A minibinder for a DNA alkylation repair enzyme

The target is a DNA alkylation repair enzyme from Bacillota.

Target sequence: MNDDNLVERIADKNFNVNEFVKAVLDDENIRGEVIKQLLTNNDIMVYYHCYYIISKASEKKPELFYKYWNNFVSLLEHKNSYHRNIGLTIIANLTKIDEDNLFSSIFQKYIEHFNDDKFMTAQCFVQSMKKVIRNKKQYEKKIIDLLLDIDKICTYREKQKELLKSDIIEVLDEVYKSTKYKDIIVEFIRKQCNSLSPKTKKKARFFLAKHDL

Starting binder: MEKSREELEEELDELEQAMQKIFEEYHEVLEQGDGDKEKIDKLYRKFMKLLSRYERVEKEKERQ

Every structure and outcome here is computed by prediction, and nothing about binding has been measured.

We begin with the replacement E6D, in the binder's first helix, where E6 has no lasting contact with the target. Predicted stability is essentially unchanged. The shorter aspartate finds no partner either, and the starting design remains the incumbent, our best so far.

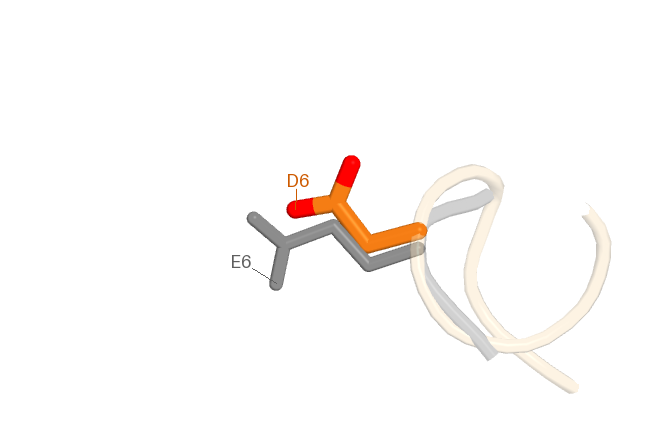
E6D is shown with no target residue close enough to draw; in the close-ups, old side chains are gray, new ones orange and target residues blue. The close-ups each come from a single predicted structure, whose polar contacts are dashed; the discussion ignores those that don't recur across predictions.

Next come E10A, Q17I, Y26D and F47L together. Binder E10 rests against target R157, Q17 hydrogen-bonds to target Q123, and F47 meets target I44. Binder Y26 lies against the target's K13, M45 and H49 and hydrogen-bonds to the K13 backbone. This variant is predicted to destabilize the complex greatly. It has no reliable placement on the target; losing aromatic surface may matter, but we cannot single out a replacement.

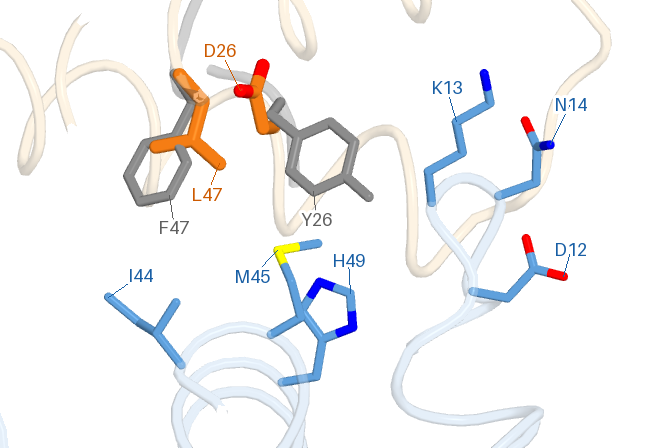
Y26D and F47L are overlaid on the earlier pose, with target D12, K13, N14, I44, M45 and H49.

Now take E31R. Binder E31 forms a salt bridge with target K56, touches V17 and makes a backbone hydrogen bond to N18. The prediction is a less stable complex. The pose becomes uncertain, plausibly because a positive arginine now faces a positive lysine. We keep the incumbent.

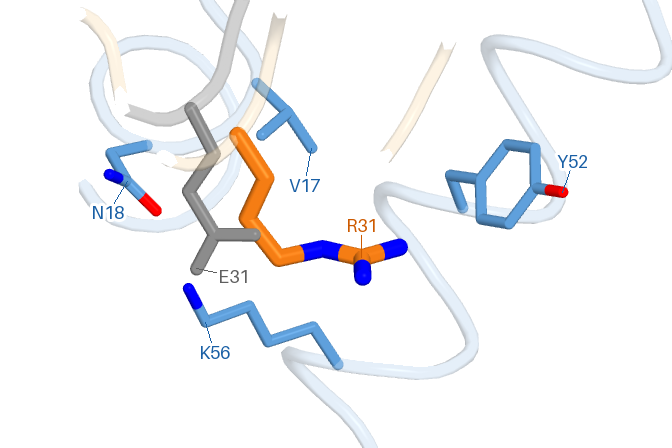
E31R is shown with target V17, N18, Y52 and K56.

In the second helix we try L51Y, where the leucine only grazes target I44. This is predicted to stabilize the complex by a large margin, and it becomes the incumbent. The tyrosine settles against I44, and binder F47 gains contact with target M45 and Y48, although binder H27 loses its hydrogen bond to target H49. The larger ring probably fills out a hydrophobic patch that leucine hardly reached.

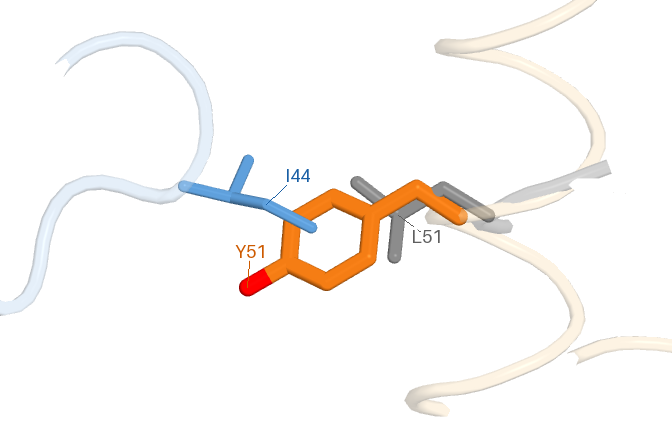
L51Y is shown with target I44.

Back in the first helix is E16H. The glutamate lies against target K118 and M120, forming a salt bridge with the lysine. A large destabilization is predicted, so we discard the variant. Histidine retains only the M120 contact, and being mostly uncharged, it is probably a poor partner for K118.

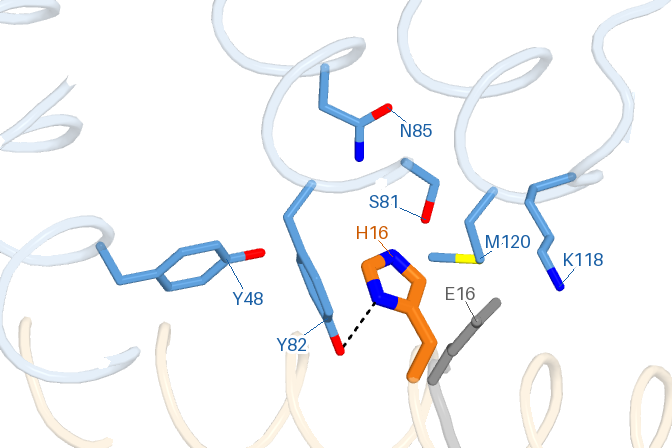
E16H is shown with target Y48, S81, Y82, N85, K118 and M120.

Then we combine L12I, Y26E, L30W and Y44D. Binder L12 brushes target K118, L30 touches target N14, and Y44 covers target K13 and M45. Binder Y26 has its original contacts. Together these are predicted to destabilize the complex severely. No trustworthy pose emerges. Trading tyrosines for acids may strip the cover from M45, though the bulky tryptophan could also contribute.

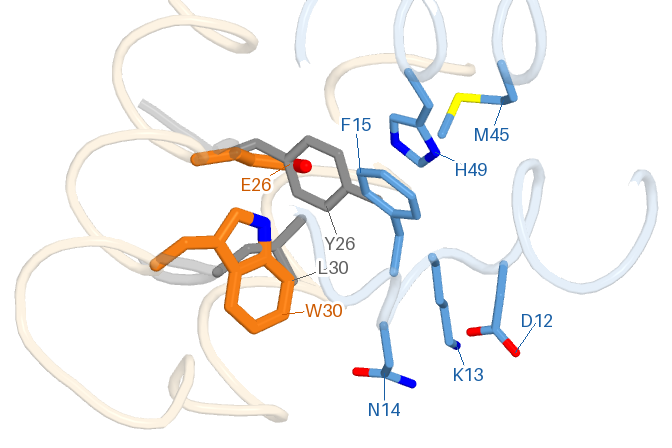
Y26E and L30W are overlaid on the earlier pose, with target D12, K13, N14, F15, M45 and H49.

With E16D we return to the glutamate beside target K118 and M120. The complex is predicted to gain stability, and this is our new incumbent. Aspartate keeps the salt bridge and the M120 contact while adding a hydrogen bond to target Y82. Elsewhere, binder Q20 hydrogen-bonds to target Y48, binder F47 leaves that ring, and binder K61 no longer sits near the like charge of K118. The shorter acid seems to place the same charge more favorably.

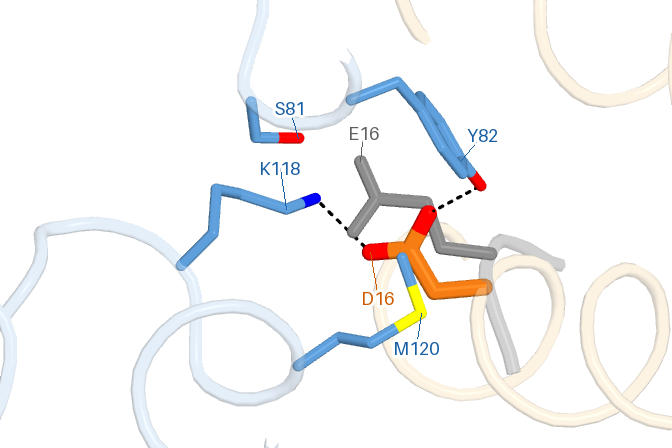
E16D is shown with target S81, Y82, K118 and M120.

Consider E10I, Y26E, E31M and D41Y. In the incumbent, binder E10, E31 and D41 form salt bridges with target R157, K56 and K13, respectively, while Y26 lies against target K13, M45 and H49. The variant is predicted to be much less stable in complex. The binder shifts and those salt bridges vanish. Its E26 hydrogen-bonds to target H49 and Y52 but leaves K13 and M45, and its F23 loses H49 and Y52. Lost charge pairing and lost aromatic packing may both contribute.

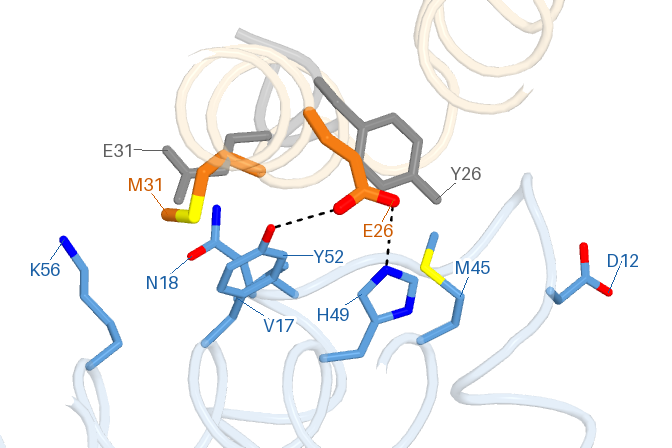
Y26E and E31M are shown with target D12, V17, N18, M45, H49, Y52 and K56.

Our next variant carries Q20K, H27F, M48K and E55Q. Binder Q20 hydrogen-bonds to target Y48, H27 sits among target F15, H49 and Y52, M48 touches target M45, and E55 has no regular partner. The set is predicted to stabilize the complex, and all of it passes into the incumbent.

Binder F27 keeps the histidine's neighbors and adds target Y48, K20 leans on target M120, and K48 and Q55 make no lasting contact. Binder E31 gains a hydrogen bond to target Y52, while binder F23 gives up target M45, H49 and Y52. Phenylalanine plausibly suits this aromatic cluster, but no variant tests it alone.

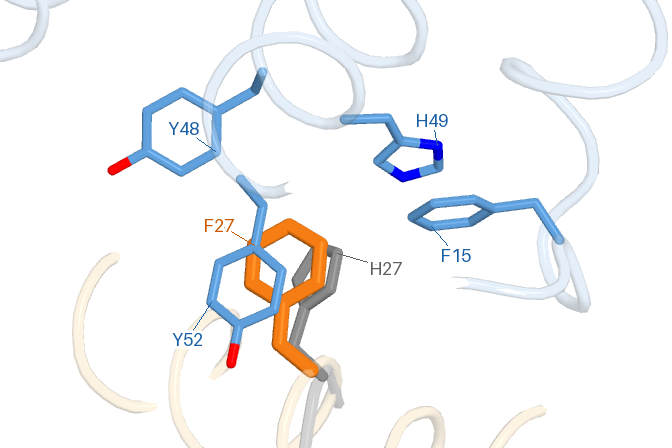
H27F is shown with target F15, Y48, H49 and Y52.

Now D16H, replacing the aspartate that engages target Y82, K118 and M120. Predicted stability falls, and we keep the incumbent. Histidine touches Y82 and M120 but makes neither the hydrogen bond nor the salt bridge, and binder K61 again approaches K118. As with E16H, the missing negative charge is the likely cause.

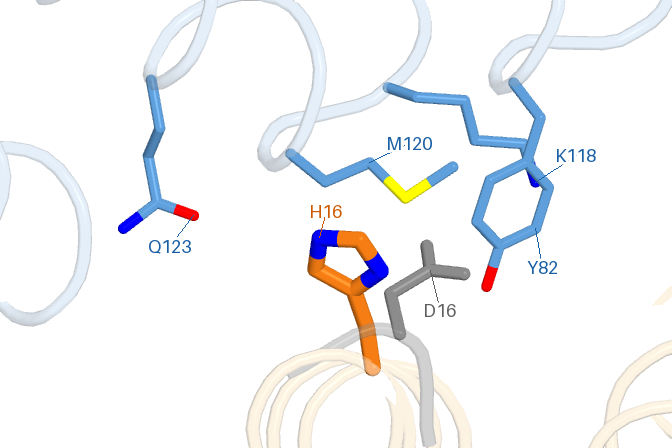
D16H is shown with target Y82, K118, M120 and Q123.

Near the binder's C-terminus, E62D changes a residue with no persistent target contact. The complex is predicted to be about as stable as before. The aspartate also stays clear of the interface, and the incumbent stands.

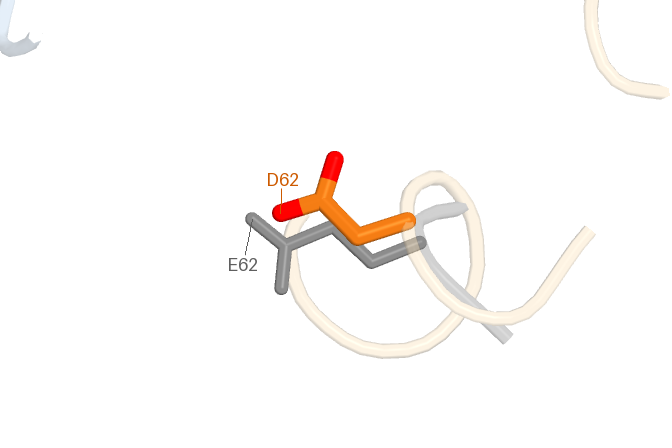
E62D is shown with no target residue close enough to draw.

D16N revisits the aspartate paired with target K118 and hydrogen-bonded to Y82. This replacement is predicted to destabilize the complex, and we drop it. Asparagine retains only the contact with target M120, and binder K61 comes near K118. Because asparagine is nearly the same size as aspartate, the comparison points to the carboxylate itself.

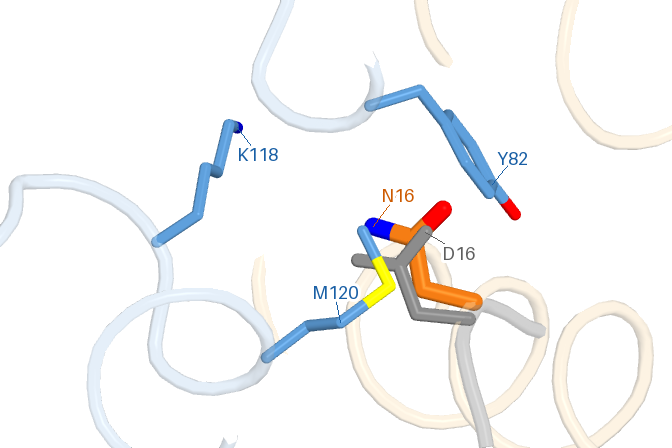
D16N is shown with target Y82, K118 and M120.

We turn to E10D, L12Y, F23L and E31L. Binder E10 touches target R157, L12 skims target K118, and F23 rests on target I44 and Y48. Binder E31 bonds with target Y52 and K56. The predicted effect is destabilizing, so the incumbent stays. Binder D10 gains a salt bridge to R157 and Y12 reaches K118, but L23 leaves I44 and L31 cannot pair with the charge of K56. Binder F27 also loses target F15, Y48 and H49, suggesting that the gains do not repay a disturbed aromatic cluster.

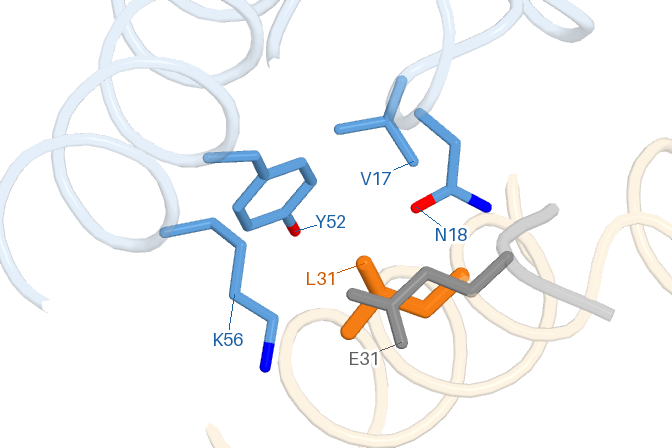
E31L is shown with target V17, N18, Y52 and K56.

On its own, L12Q replaces the leucine that just brushes target K118. Stability is predicted to hold about level, and we keep the leucine. Glutamine makes the same marginal contact, so this position appears peripheral.

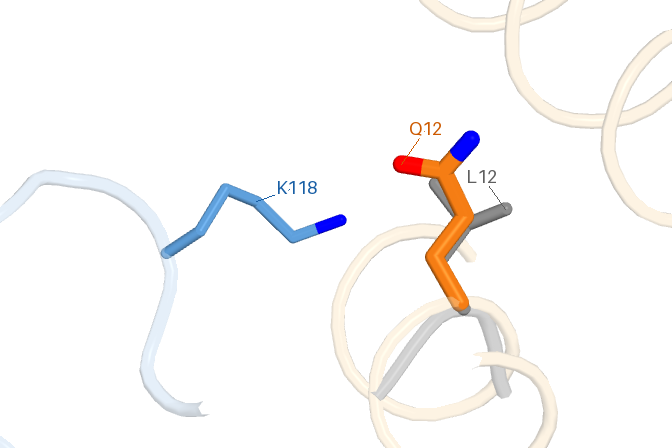
L12Q is shown with target K118.

Here are D13N, D16A, E31Q and Y44H. Binder D13 forms salt bridges with target K118 and R157 and a hydrogen bond to Q160. Binder D16 and E31 pair with target K118 and K56, and Y44 covers target K13 and M45. A large loss of stability is predicted, and the variant is set aside. Binder H44 keeps the tyrosine's contacts, but N13 touches only target F119, A16 only M120, and Q31 only Y52. Neutralizing the acids probably explains much of this, though their shares cannot be separated.

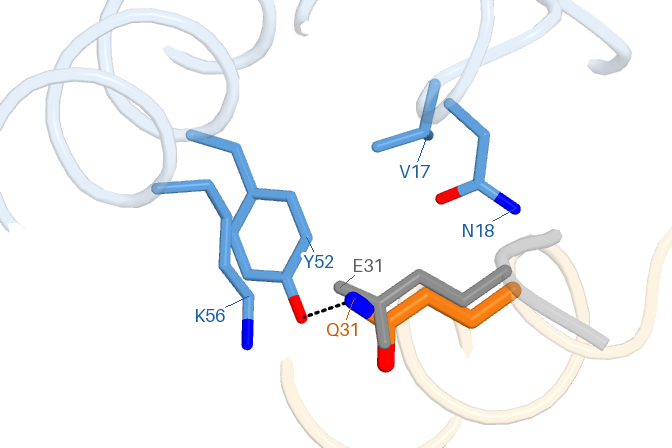
E31Q is shown with target V17, N18, Y52 and K56.

D41A, in the second helix, replaces an aspartate that forms a salt bridge with target K13. The prediction shows no real change in stability, and the incumbent remains. Alanine scarcely reaches the lysine, so this bridge seems dispensable; the contacts alone do not tell us why.

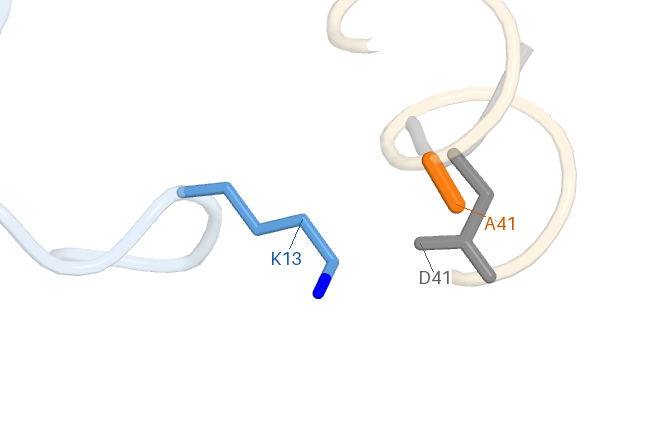
D41A is shown with target K13.

The best design overall therefore carries L51Y, E16D, Q20K, H27F, M48K and E55Q. It is predicted to form a far more stable complex than the starting binder, with a confidently modelled interface.

Final binder: MEKSREELEEELDELDQAMKKIFEEYFEVLEQGDGDKEKIDKLYRKFKKLYSRYQRVEKEKERQ

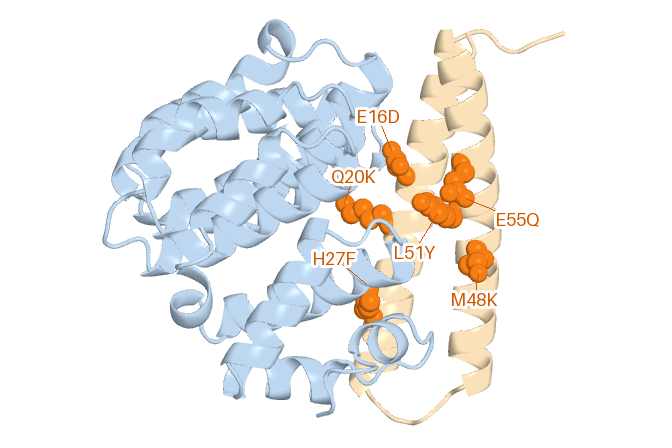
The final complex shows the target in pale blue, the binder in pale orange and the side chains that differ from the start as orange spheres.

So what does this target want? The predictions favor acids facing its positive residues. The clearest case is binder position 16, beside target K118 and Y82, where aspartate beats glutamate, and histidine and asparagine fall short. They also favor keeping binder E31 opposite target K56 and, on less direct evidence, D13 opposite target K118 and R157.

Between these charged sites, the predictions favor aromatic rings. Binder Y51 against target I44 has the strongest support. Binder F27 among target F15, Y48, H49 and Y52 belongs to a favorable set, and F23, Y26, Y44 and F47 complete the packing, although these are only ever changed in combination.

The things to avoid are a neutral residue at binder position 16, a positive one at 31 and probably an acid in place of Y26. The single replacements tried at binder positions 6, 12, 41 and 62 make little predicted difference.